# Mutating a minibinder against a TNase-like domain-containing protein

Target, a TNase-like domain-containing protein: MRYIYIIFILILSLPASAKDFPAIIGRSSVIDGDTIDIQGQRVRIWGIDAPESRQTCEDADHVPYRCGKVAAFALSDWLDKSQPITCEPKYKDRYQRFVAMCYRNDKQDIGLFMVKNGYALDWPSYSKGFYAEVQMSAKQDKRGIWQGAFIEPWKWRKQK

Starting minibinder: QPPRRYSADRVYRYMQILLDARDRAARRRLRREFERNGADTLTAAEVKRIFRPFLRFFSEDDRRDVRRFVPLR

All structures and binding outcomes here are in silico predictions from a model of the interface, not measurements.

## Helices 1 and 2 and the loop between them

The binder mutant R13N+I17T+R24E was strongly disfavored by the calculation relative to the starting design. In helix 1, R13 had formed salt bridges with target D77 and D80 and hydrogen-bonded to the side chain and backbone of target S76, while I17 lay against target V30, A72 and F73. The mutant could not be placed with confidence. Asparagine lacks arginine's reach and charge, and threonine offers less nonpolar surface than isoleucine. Those losses may have outweighed any benefit from reversing the charge of helix 2's R24, near target R42, but the three effects could not be separated.

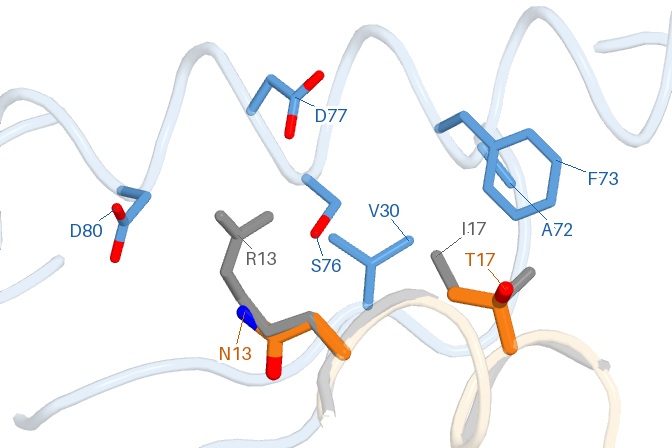
R13N and I17T laid onto the earlier pose near target V30, A72, F73, S76, D77 and D80, with old side chains gray, new ones orange and target residues blue. These views use one predicted model apiece and draw its polar contacts as dashes; some don't hold up in repeat predictions, and the text doesn't count them.

With D9N, the modelled interface improved. The helix 1 aspartate had sat close to another negative charge, target D80, whereas the asparagine hydrogen-bonded to it. An amide of nearly the same size probably helped by removing the repulsion and supplying a donor. This mutant became the incumbent, the best design so far.

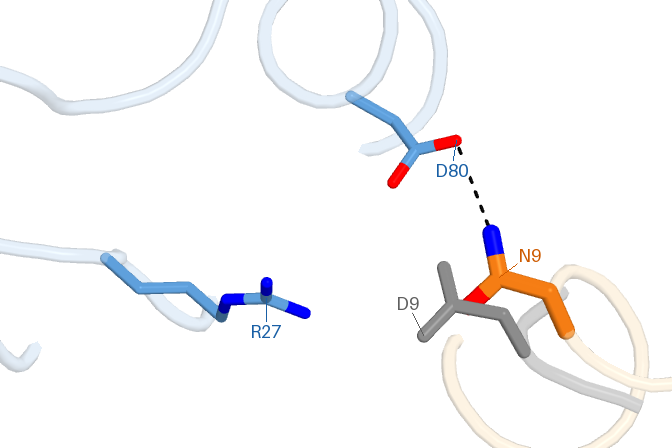
D9N with target R27 and D80.

A21S was expected to be a stronger binder than the incumbent, and it was kept. This loop residue hydrogen-bonded to target R42 through its backbone both before and after the mutation, so the contacts did not explain the gain.

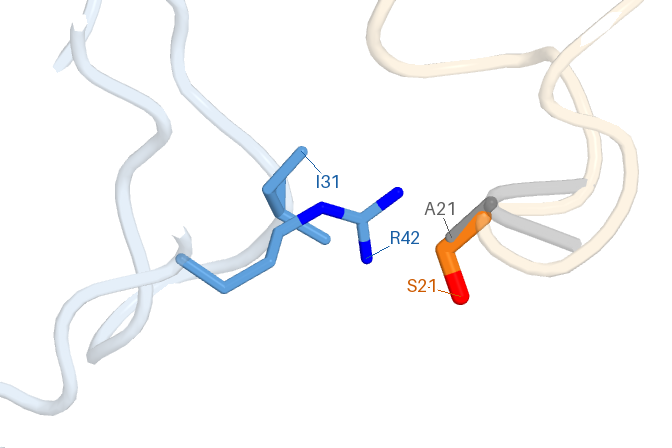
A21S with target I31 and R42.

The calculation disfavored R24P. Binder R24 had rested against target R42 despite their shared positive charge, and proline kept no lasting contact. The backbone hydrogen bond from binder S21 to target R42 also vanished, and binder R22 came close to target R54, another like-charge pairing. Proline has no backbone NH and may have distorted this part of helix 2, costing more than the charge removal gained.

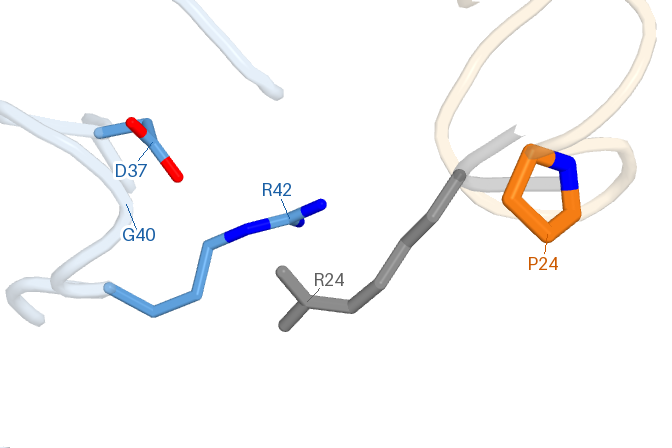
R24P with target D37, G40 and R42.

## Around the target's S76 and F73

For R10Y+R13W+S21Y, the modelled interface deteriorated sharply. No reliable binding arrangement emerged. Binder R10 had formed a salt bridge with target D77, so replacing it together with R13 removed both arginines that paired with this acidic patch. Neutral aromatic rings cannot supply that charge, and a tyrosine at 21 may also have crowded the loop near target R42. Any of the three could have contributed.

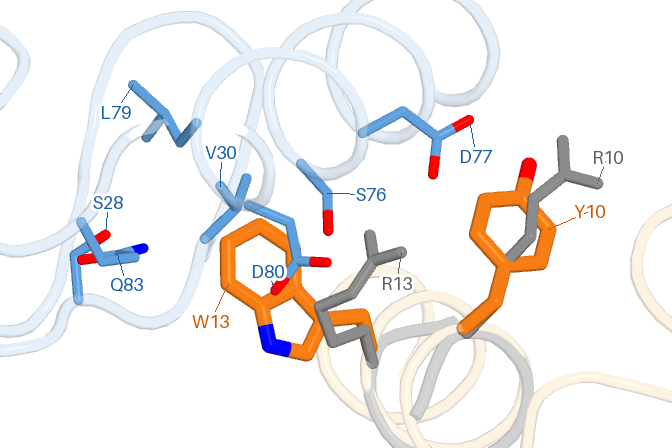
R10Y and R13W laid onto the earlier pose, with nearby target residues including S76, D77 and D80.

Y14G+D65I was expected to be a far weaker binder. In helix 1, Y14 had leaned against target F73 and D77 and hydrogen-bonded to the latter. In helix 4, D65 had formed a salt bridge with target R66 and touched target F73. The model found no convincing placement for the mutant. Glycine removes the whole side chain and tends to destabilize helices, while isoleucine cannot pair with an arginine's charge, so both were plausible causes.

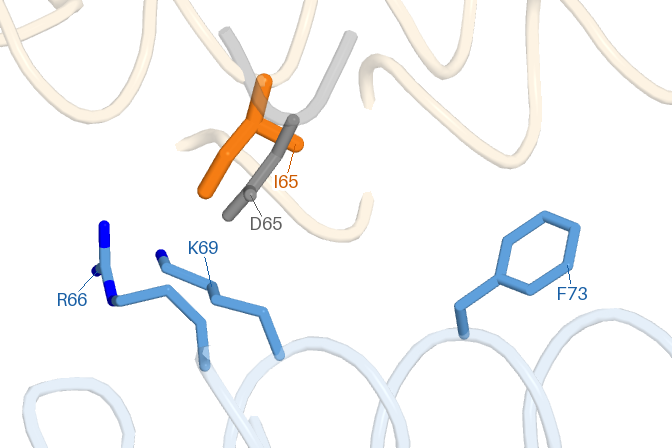
D65I with target R66, K69 and F73.

R10P+R13Q+L18E was heavily disfavored by the calculation, which left its position on the target uncertain. The two arginines serving the acidic patch were again gone, and binder L18, previously against target F73, had become charged. A proline within helix 1 and a carboxylate facing an aromatic ring both looked like poor fits, though neither was tested alone.

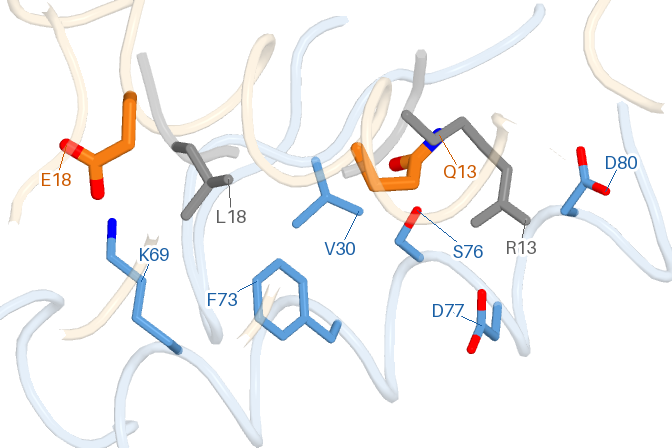
R13Q and L18E laid onto the earlier pose near target V30, K69, F73, S76, D77 and D80.

## The R42 edge, the loops and the helix 1 tyrosine

The modelled interface improved with R27K+F57V+R73Q, and all three mutations were carried forward. Binder R27, in helix 2, had been close to target R42, whereas the lysine made no persistent contact. Lysine is still positive, so any relief presumably came from where its shorter side chain put the charge. Binder loop positions 57 and 73 had no regular contact with the target before or after, and no single mutation could be credited.

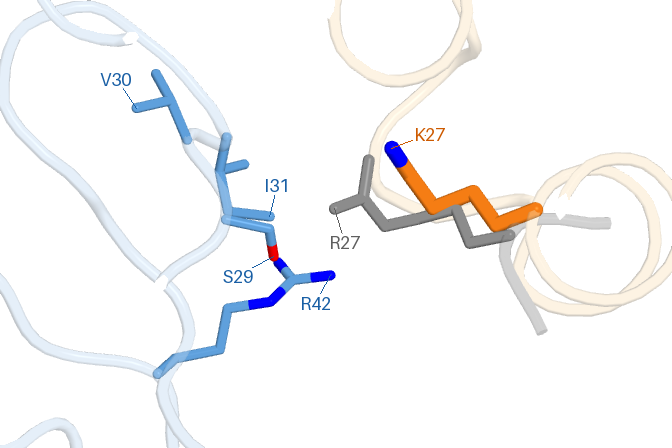
Binder R27K with target S29, V30, I31 and R42.

On its own, Y14S was expected to bind much more weakly than the new incumbent. The mutant had no dependable docked position. Serine retains a hydroxyl, but probably holds it too near the backbone to reach target D77, and it has no ring to lay against target F73. This suggested that losing the tyrosine could have been enough to account for the Y14G+D65I result.

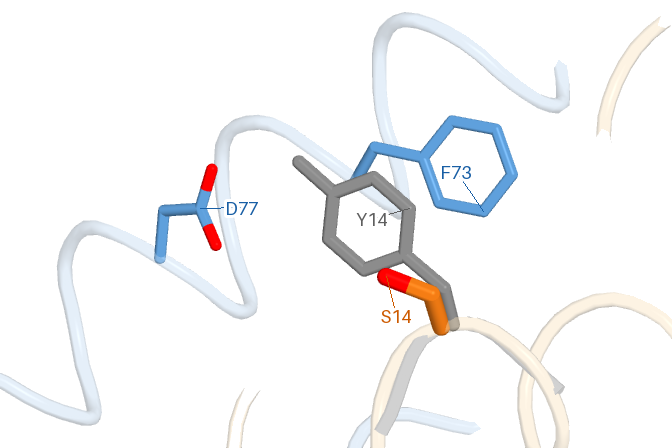
Y14S laid onto the earlier pose beside target F73 and D77.

Q1N left the modelled interface about as good as before, and it was not adopted. Neither amide at the binder's N-terminus engaged the target consistently. Elsewhere, binder R24 was no longer close to target R42 while binder R22 approached target R54, trading one like-charge pairing for another.

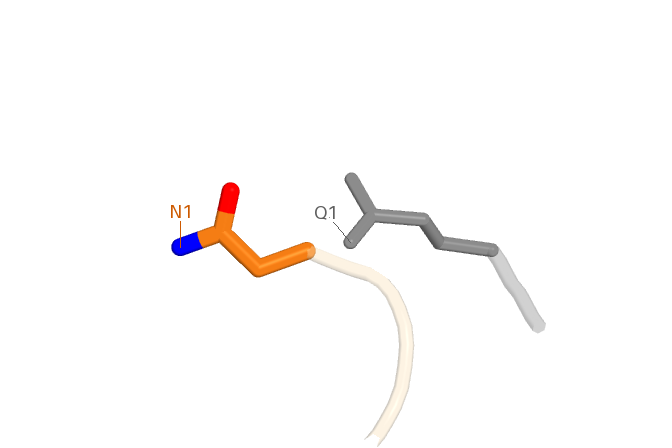
Q1N with the old binder laid onto the new pose and no target residue close enough to draw.

## The target's R66 and its acidic patch

The calculation strongly disfavored N9Q+D61E, although each mutation added only one methylene. Binder N9 by then only grazed target D80, and the glutamine brushed target D80 and R27. In helix 4, D61 had rested against target R66 with a backbone hydrogen bond to it. Glutamate stayed against that arginine but exchanged the hydrogen bond for a salt bridge. The longer side chains may have fitted less well, but these modest contact changes did not explain so large a drop.

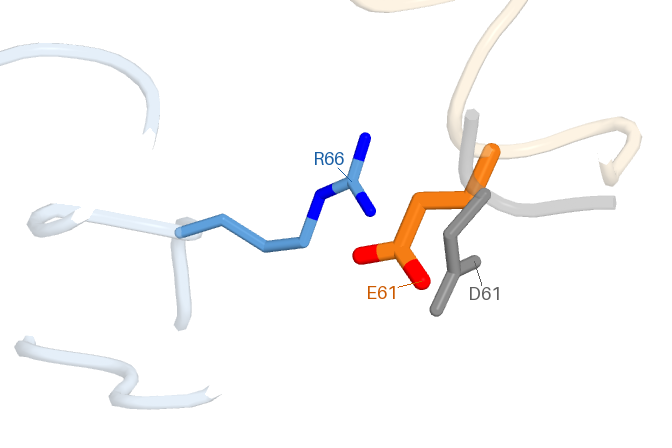
Binder D61E with target R66.

R13F was expected to be a much weaker binder, and the model could not settle on how it docked. Phenylalanine offers bulk, but can reproduce neither the salt bridges to target D77 and D80 nor the hydrogen bonds to target S76. With asparagine, tryptophan and glutamine also present in strongly disfavored mutants, this single mutation pointed to a need for a long, positively charged hydrogen-bond donor.

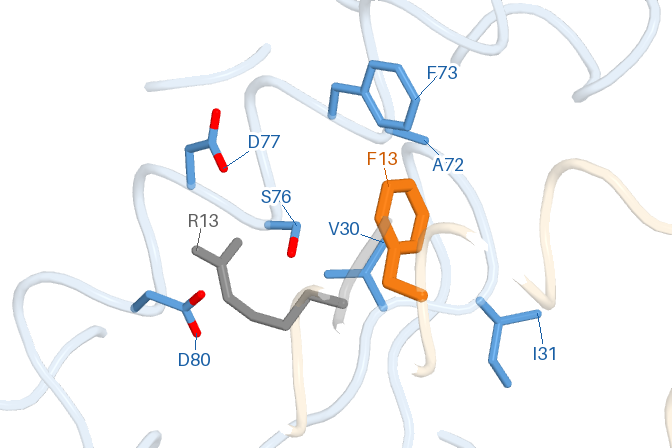
R13F with nearby target residues including F73, S76, D77 and D80.

Y14L made the modelled interface deteriorate severely. Again there was no trustworthy placement. Leucine is hydrophobic and suits helices, but lacks both the flat ring that met target F73 and the hydroxyl available to target D77. Taken with the serine and glycine mutants, this implied that neither a small polar group nor aliphatic bulk could stand in for tyrosine.

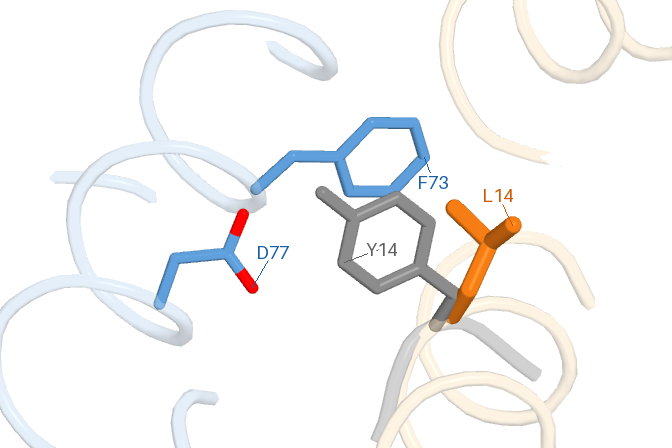
Y14L with target F73 and D77.

## Helix 3 and the outlying loops

D40K+P71G was favored by the calculation and became the incumbent. Neither binder loop position had sustained contact with the target before or after, but binder F69, in helix 4, gained a contact with target V70. Replacing the nearby proline with flexible glycine may have let that ring settle differently, although the charge reversal at 40 could also have mattered.

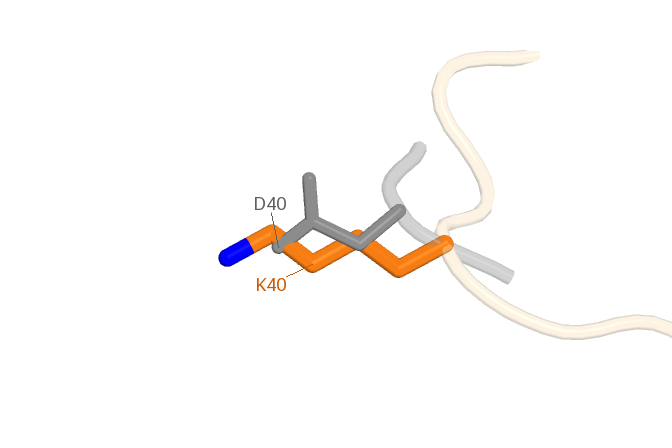
D40K, with no target residue close enough to draw.

With A44R, the design was expected to be a far weaker binder. Neither alanine nor arginine at this helix 3 position made a stable contact with the target, so the contacts offered no explanation. An effect on the binder's own fold or charge distribution was possible.

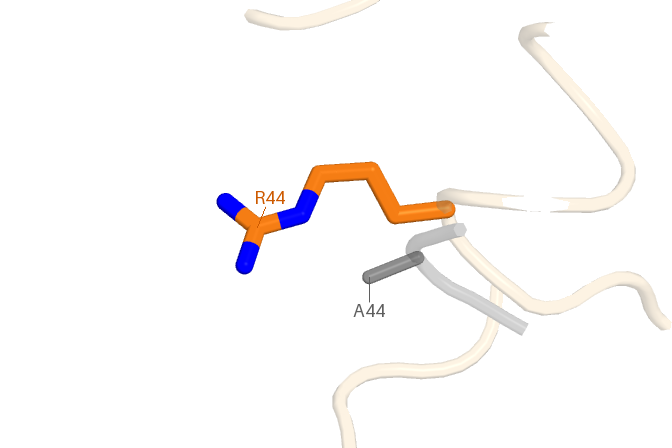
A44R, with no target residue close enough to draw.

The modelled interface deteriorated with K48L. This helix 3 position had no consistent target contact in either form, yet binder F69 lost its contacts with target V70 and F73. Binder I17 gained a backbone hydrogen bond to target K69, and binder D61 came to rest against target R66. The mutation seemed to shift the interface indirectly, with the new contacts failing to make up for the lost nonpolar ones.

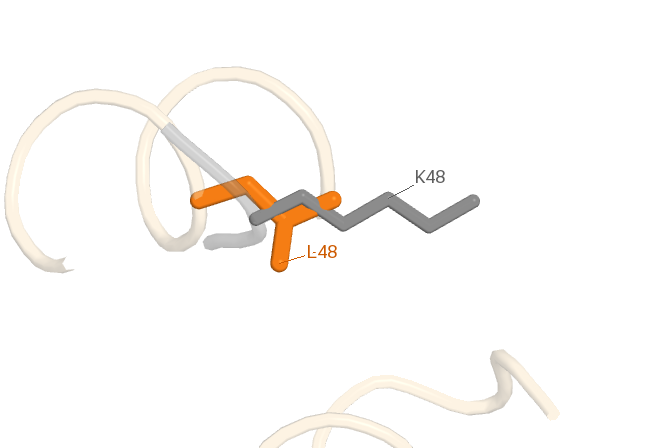
K48L with the old binder laid onto the new pose and no target residue close enough to draw.

## The interface as a whole

The best design carried D9N+A21S+R27K+D40K+F57V+P71G+R73Q. It was expected to be a far stronger binder than the starting design, and its interface was modelled with confidence.

Its sequence: QPPRRYSANRVYRYMQILLDSRDRAAKRRLRREFERNGAKTLTAAEVKRIFRPFLRVFSEDDRRDVRRFVGLQ

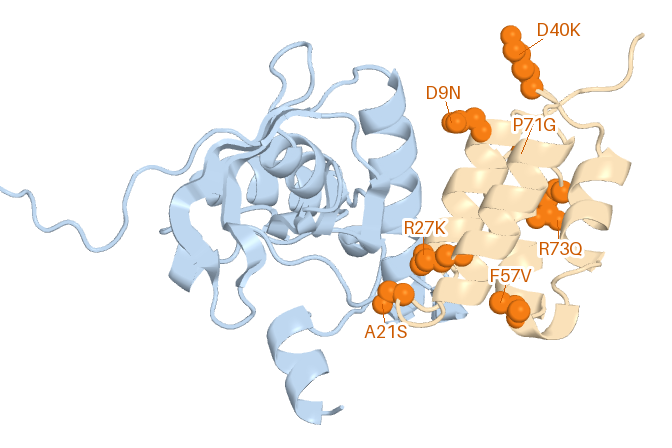
The final complex, with the target pale blue, the binder pale orange and side chains that differ from the start as orange spheres.

For this target, the predictions favored keeping the center of helix 1 intact. The clearest cases were an arginine at binder position 13, reaching target S76, D77 and D80, and a tyrosine at 14, meeting target F73 and D77. Binder R10 added a salt bridge to target D77. Nonpolar side chains covered the neighboring surface: binder I17 against target V30, A72 and F73, binder L18 against target K69 and F73, and binder F69 against target V70 and F73. In helix 4, D62 and D65 paired with the charge of target R66, while D61 hydrogen-bonded to it through the backbone. These supporting roles were less certain, since none of those residues was mutated alone.

At the edges, the predictions favored neutral asparagine over aspartate at binder position 9, near target D80, and serine over alanine at 21, although neither kept a firm contact in the best design. They argued against uncharged replacements for R13, smaller side chains at 14, proline at 24 and lengthening residues 9 and 61 together. They also disfavored A44R and K48L, so distance from the target did not make a position safe to change.